# Tuning a minibinder against an actinomycete transcriptional repressor

The binder covered a mixed surface on a transcriptional repressor from Actinomycetes. Helices of the target presented threonine, tyrosine, arginine and glutamine side chains, while neighboring strands and their connecting loop added an acidic patch.

Target sequence: MTGRRDDVRRALSTTDGFRSAQDIYADLRAAGSRIGLTTVYRALQVLSDSGEVDVLRTDEGEAVYRACRTDEHHHHLVCRVCGRTVEIEGPAVEKWAEAIGAEHGFRDVTHTVEVFGTCSNH

Starting binder, 63 residues: RSLRALMRDPRIRRWFRRRFRISERELERRFRELERDGFTEEEAFFVLEDIFAHRLREAARRR

All structures and binding effects described here were computed, and none was tested by experiment.

At the start, L34 and D37 in the binder's third helix met target T38, and F39 in the following loop lay against target T38, Y41 and R42. The fourth helix placed V47, D50 and I51 around target Y41, and H54 and R57 beside target E62. Each variant carried several swaps in the binder and was compared with the parent, the best design up to that point.

## 1. E43D, F46Y, V47L

With E43D, F46Y and V47L, the binder was predicted to bind far more weakly. In the parent, E43 formed a salt bridge with target R42, F46 lay against target R57, and V47 against target Y41. The variant could not be placed reliably. A shorter acid or added bulk may have spoiled the fit, and the parent was kept.

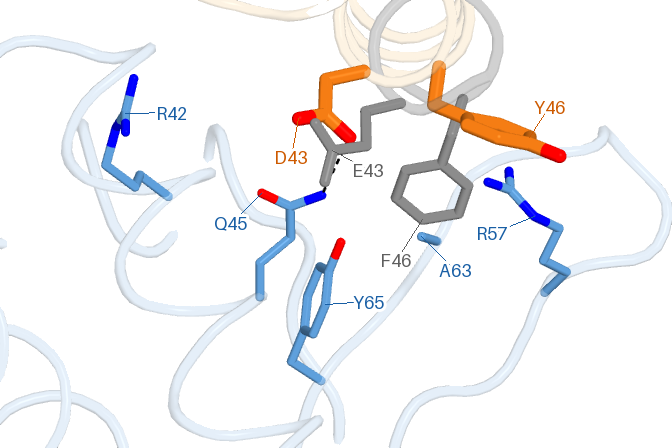
F46Y and E43D near target R42, Q45 and R57, with old side chains gray, new ones orange and target residues blue. Throughout, dashed lines are the polar contacts of just the one model drawn; some don't hold up in repeat predictions, and the text doesn't count them.

## 2. R8N, F46V, E49Q

R8N, F46V and E49Q left predicted binding about unchanged and were not adopted. The smaller V46 only grazed target R57, Q49 lost a marginal contact with that residue, and position 8 stayed off the interface. A ring at position 46 therefore seemed dispensable.

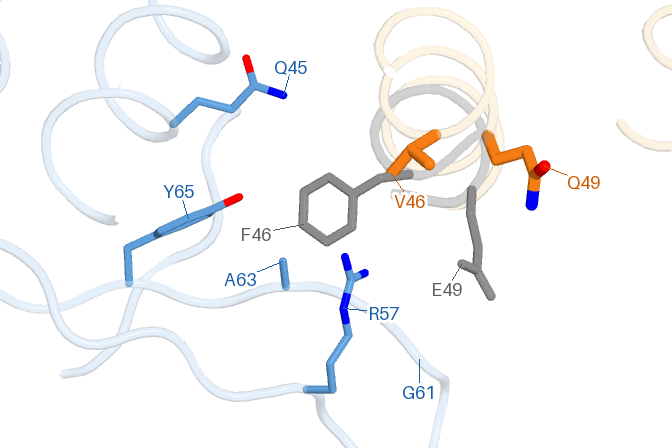
F46V and E49Q beside target R57, A63 and Y65.

## 3. F46L, V47N

The pair F46L and V47N came out far behind in the prediction and was dropped. No dependable binding arrangement emerged. Since position 46 had tolerated valine, suspicion fell on V47N, which put a polar amide where a nonpolar side chain had met the ring of target Y41.

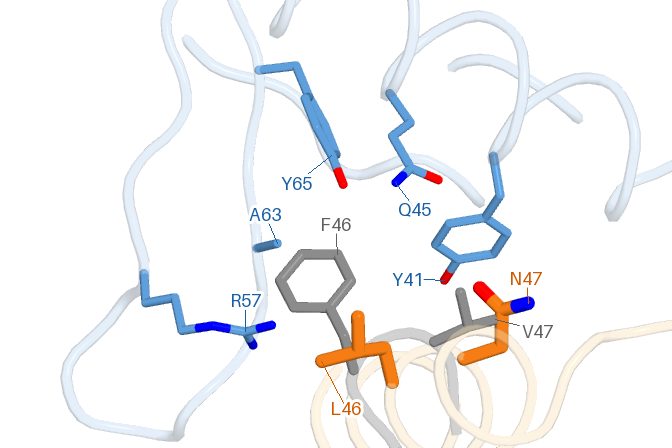
F46L and V47N near target Y41 and R57.

## 4. V47F, E49R, R57Q

The predicted effect of V47F, E49R and R57Q was negative, so the parent stayed. The variant's position on the target was uncertain. Phenylalanine may have crowded target Y41, and glutamine could not reproduce the salt bridge from binder R57 to target E62.

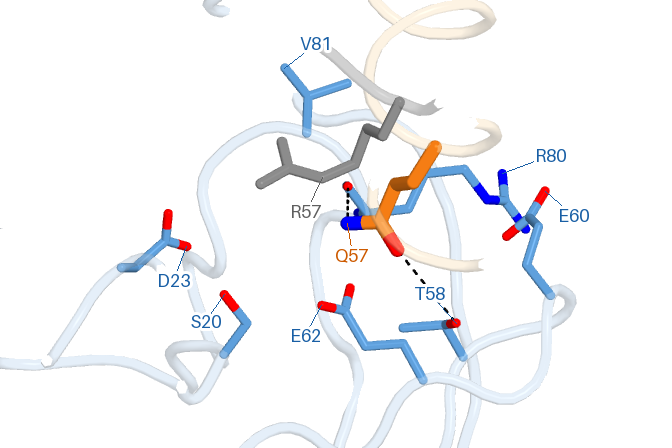
Binder swap R57Q near target E60 and E62.

## 5. L34Y, R61F

L34Y with R61F came out about level in the prediction and was not retained. Y34 rested on target T38 as leucine had, and F61 made fuller contact with target V81. Binder F46, A53 and L56 gained contacts with target Y41, G61 and E60, respectively, but I51 lost its packing against target L37 and Y41. The gains and losses may have canceled.

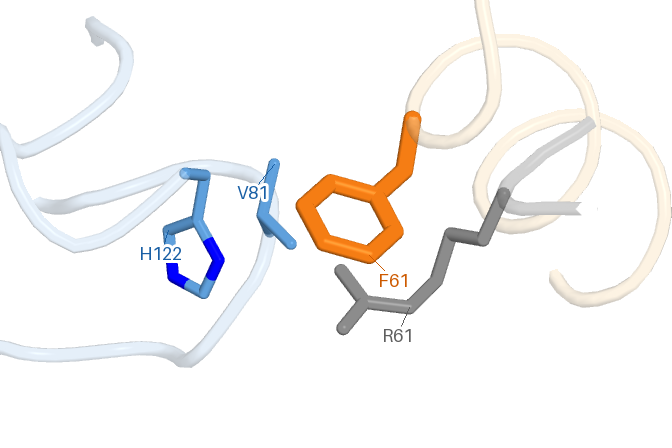
R61F beside target V81 and H122.

## 6. R30Y, D37E

The variant carrying R30Y and D37E was predicted to bind far more tightly and became the parent. Y30 settled against target T38, whereas arginine had made no lasting contact. D37 had hydrogen-bonded to target T38; E37, one methylene longer, bonded to target T39 and lay along T38, T39 and R42. A backbone hydrogen bond with target R42 passed from binder G38 to E37. The added ring and the longer reach could both have helped.

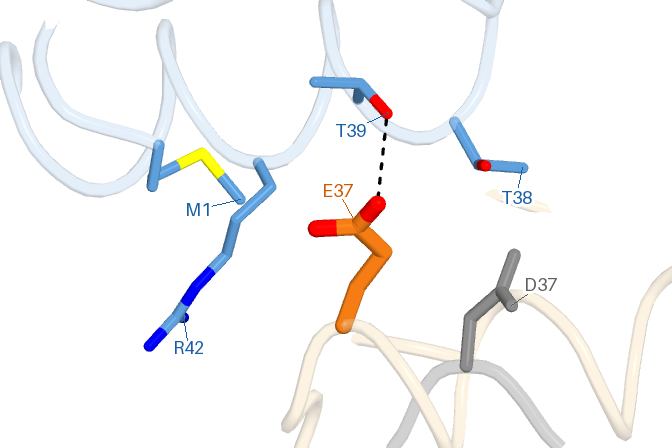
D37E among target T38, T39 and R42.

## 7. E37R, E43A, F46Y

E37R, E43A and F46Y had a strongly negative predicted effect and were discarded. No reliable complex was obtained. Arginine at position 37 would have brought positive charge close to target R42, and alanine probably gave up the contact between binder E43 and target Q45.

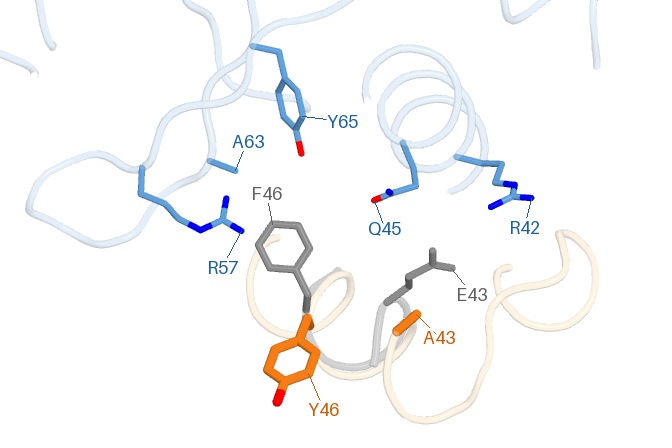
F46Y and E43A, laid onto the parent's pose, near target R42, Q45 and R57.

## 8. I22V, E28D, R55E

Together, I22V, E28D and R55E came out ahead in the prediction, and all were carried forward. Binder positions 22 and 28 had no steady contact before or after, and E55 merely brushed target Q22. The contacts did not explain the gain.

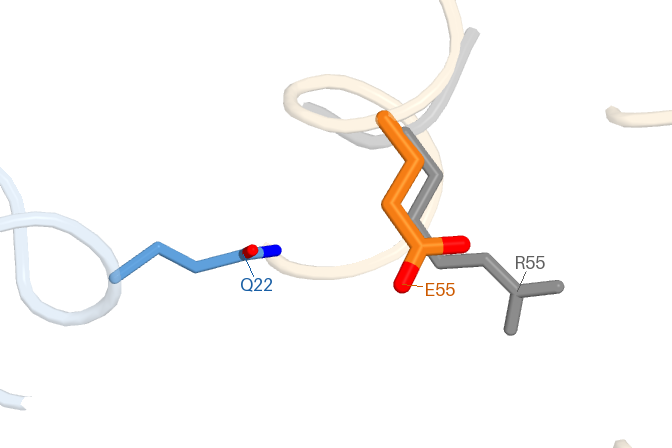
R55E beside target Q22.

## 9. E43Q, H54T, R57D

Much weaker binding was predicted for E43Q, H54T and R57D, and the parent stood. Q43 still touched target Q45 but lost the hydrogen bond; T54 still touched target Q22 but no longer bonded to target E62. Binder R57 had formed salt bridges with target E60 and E62, whereas D57 set a negative charge beside E62, plausibly turning attraction into repulsion.

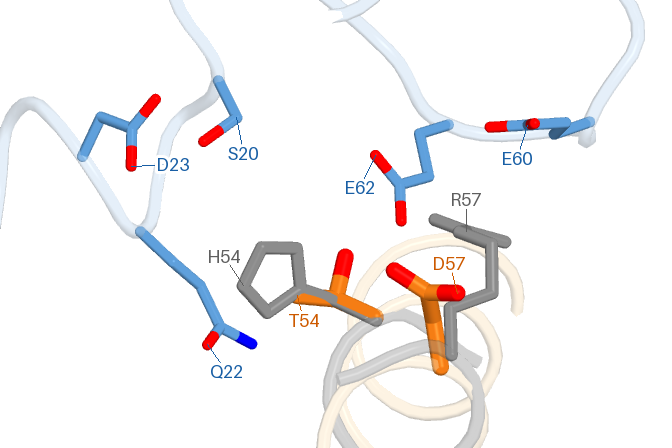
H54T and R57D near target Q22, E60 and E62.

## 10. E37T, E55N, R57Y

E37T, E55N and R57Y fell far behind in the prediction and were set aside. The short T37 hydrogen-bonded to target T38 instead of T39, and binder Y30 lost contact with T38. Y57 leaned on target E60 but could form no salt bridges. New contacts, including a hydrogen bond from N55 to target Q22, apparently did not compensate.

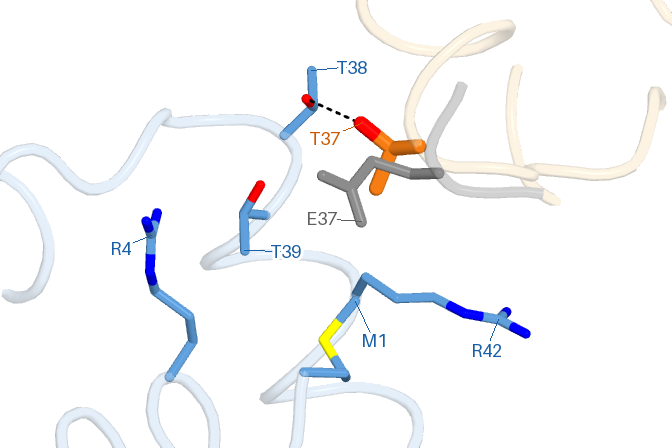
E37T beside target T38, T39 and R42.

## 11. E33H, H54N, R57H

For E33H, H54N and R57H, the predicted effect was strongly negative, leaving the parent in place. H33 and N54 stayed against target T38 and E62, respectively, but without the parent's hydrogen bonds. H57 offered a hydrogen bond to target E60 in place of arginine's salt bridges. Contact alone seemed a poor substitute for matched polar partners.

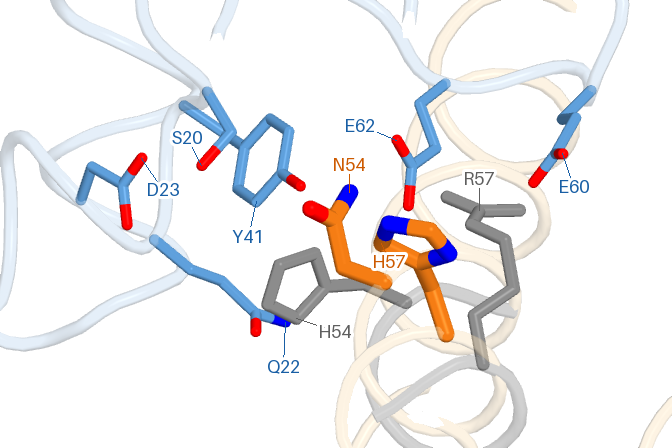
H54N and R57H near target Q22, E60 and E62.

## 12. I12A, W15Y, E41A

With I12A, W15Y and E41A, the binder was predicted to bind more tightly, and this variant became the parent. Positions 12 and 15 lay in its second helix and 41 in its fourth. None engaged the target steadily before or after, so any benefit was presumably indirect.

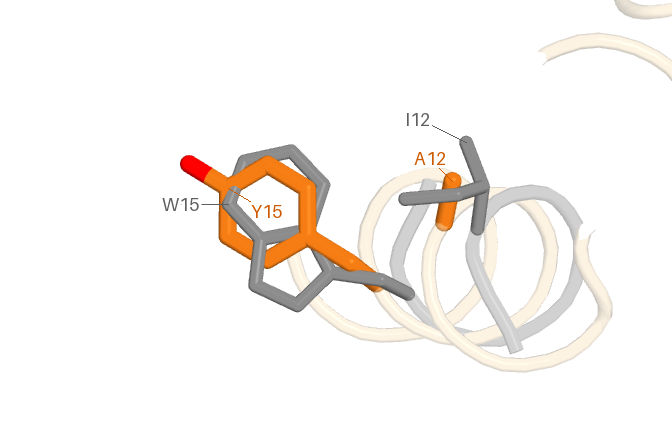
I12A and W15Y, with no target residue close enough to be drawn.

## 13. E37L, D50V, E55S

The combination of E37L, D50V and E55S came out far behind in the prediction and was rejected. In the parent, E37 hydrogen-bonded to target T39, and D50 to target Y41 and the backbone of A63. Nonpolar side chains could not make these bonds, which may explain why the variant found no convincing placement.

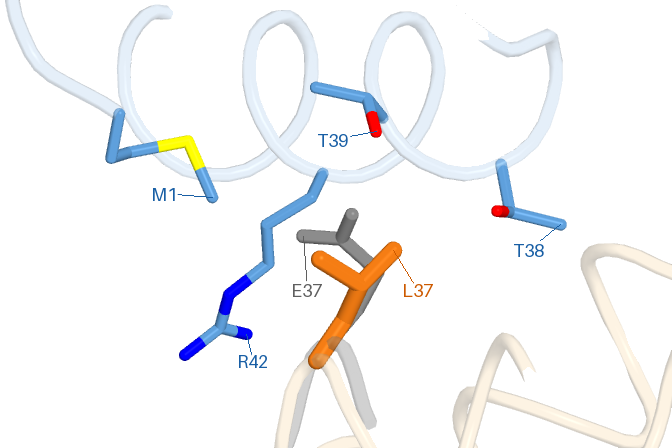
E37L, laid onto the parent's pose, near target T38, T39 and R42.

## 14. E33A, E37K, D50M

E33A, E37K and D50M were predicted to weaken binding greatly and were not kept. They removed acids that had hydrogen-bonded to target T38, T39, Y41 and A63, and lysine may also have repelled target R42. The modeled complex was too uncertain to show new contacts.

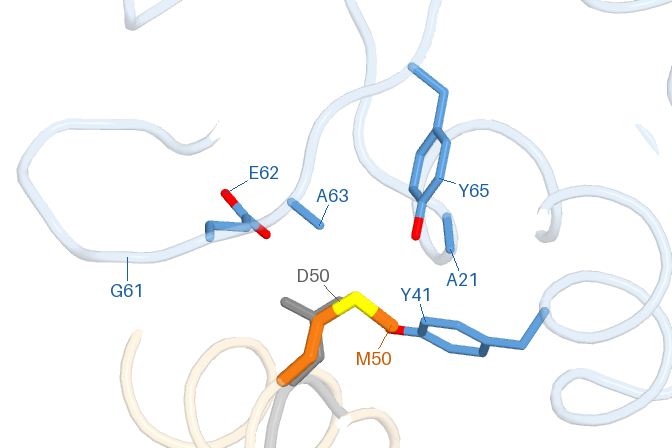
D50M, laid onto the parent's pose, near target Y41 and A63.

## 15. E33Y, F39T

The predicted effect of E33Y with F39T was strongly negative, and the parent remained. Binder F39 had covered target Y41 and R42, but its threonine replacement bonded to target T38 instead. Y33 left T38 for the backbone of target L37. The whole binder shifted, pulling Y30 and L34 off target T38 and breaking the bond from E37 to target T39. One or both original residues probably held it in register.

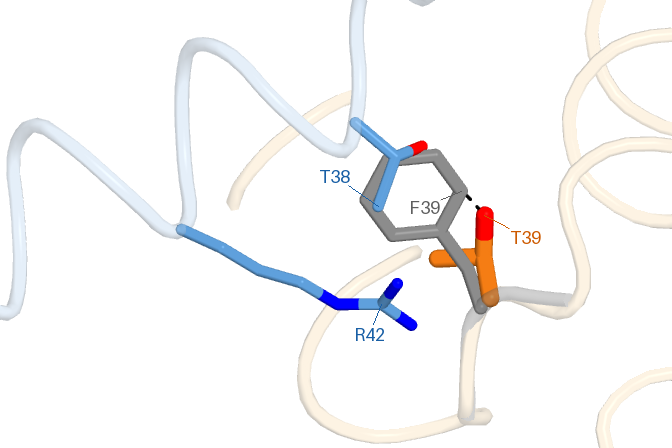
F39T near target T38 and R42, with the old binder laid onto the new pose.

## 16. L34M, H54M

The variant with L34M and H54M was predicted to bind much more weakly and was dropped. M34 kept contact with target T38 and M54 with target Q22, but histidine's hydrogen bond to target E62 disappeared. Binder R57 lost packing against E62, and E37 against T38, although E37 gained a salt bridge with target R4. Since position 34 had earlier tolerated tyrosine, H54M was the likelier cause.

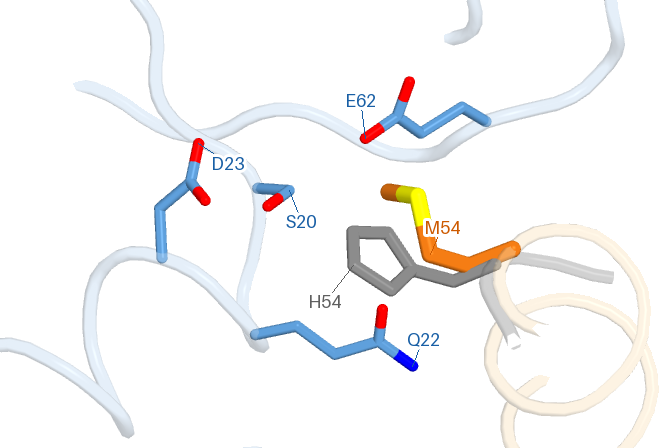
H54M near target Q22 and E62.

## 17. E33D, H54R, E55R

E33D, H54R and E55R came out behind in the prediction and were not adopted. R54 gained salt bridges with target D23 and E62 and a hydrogen bond to target S20. However, the shorter D33 lost its hydrogen bond to target T38, R55 no longer brushed target Q22, and binder R57 lost packing against E62. These losses may have outweighed the new bonds.

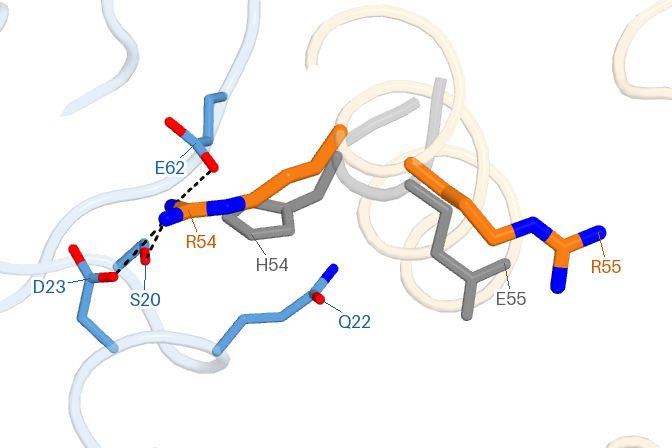
H54R and E55R near target S20, Q22, D23 and E62.

## 18. Y30F, V47L, D50S

Y30F, V47L and D50S had a large negative predicted effect, so the parent was retained. The variant lacked a trustworthy placement. Serine was probably too short to link target Y41 and A63 as aspartate had, and leucine may have crowded Y41. The effect of removing the hydroxyl from binder Y30 could not be separated.

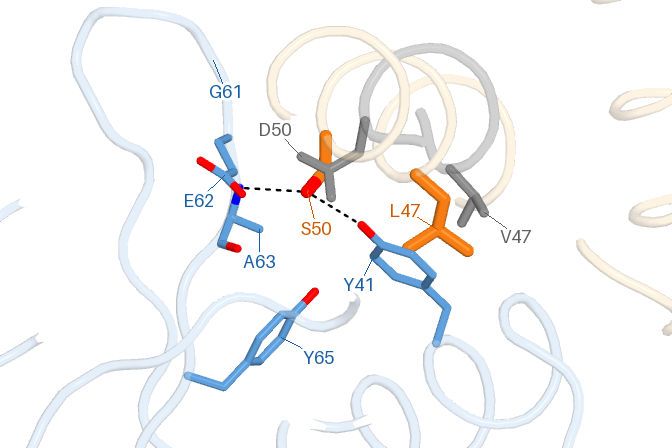
D50S and V47L near target Y41 and A63.

## 19. D50F, R57M

With D50F and R57M, the binder was expected to bind far more weakly, and neither swap was kept. Nonpolar side chains replaced the partners of target Y41, A63, E60 and E62. The loss of those hydrogen bonds and salt bridges plausibly explained why no well-defined complex emerged.

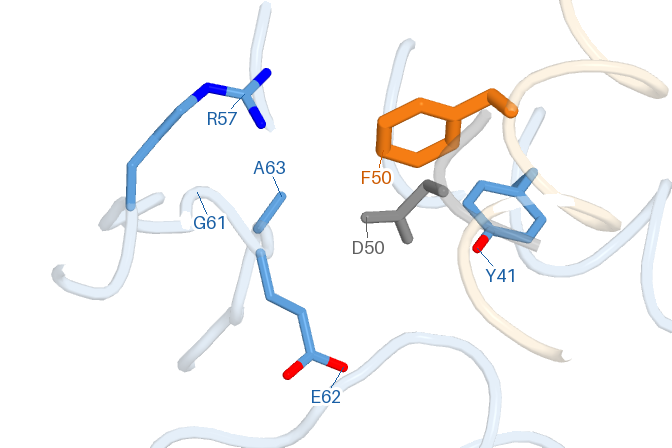
D50F near target Y41, E62 and A63.

## The resulting design and what the target favored

The best design was variant 12, which combined I12A, W15Y, I22V, E28D, R30Y, D37E, E41A and R55E. It was predicted to bind far more tightly than the starting binder, with a confidently modeled interface.

Final sequence: RSLRALMRDPRARRYFRRRFRVSERELDRYFRELEREGFTAEEAFFVLEDIFAHELREAARRR

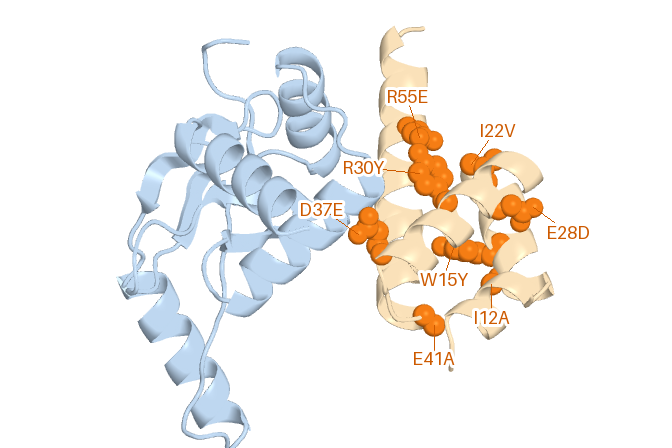
The final complex, with the target pale blue, the binder pale orange and side chains that differ from the start as orange spheres.

Because swaps always came in groups, preferences at single positions remained inferences. Around target T38, T39 and R42, the predictions favored tyrosine at binder position 30, a large packing residue at 34, and glutamates at 33 and 37, long enough both to pack and to hydrogen-bond. Around target Y41, they favored binder F39, a compact nonpolar V47, and D50, which also bonded to the target backbone at A63. Binder I51 completed this cluster but was never varied, while E43 paired with target R42 and Q45. At the acidic patch of target E60 and E62, they favored a hydrogen-bonding histidine at binder position 54 and a positive arginine at 57.

The predictions argued against variants with positive or nonpolar residues at 37, threonine at 39, larger or polar residues at 47, any tested replacement of D50 or H54, or loss of the positive charge at 57. Positions 34, 46 and 61 appeared to allow more freedom.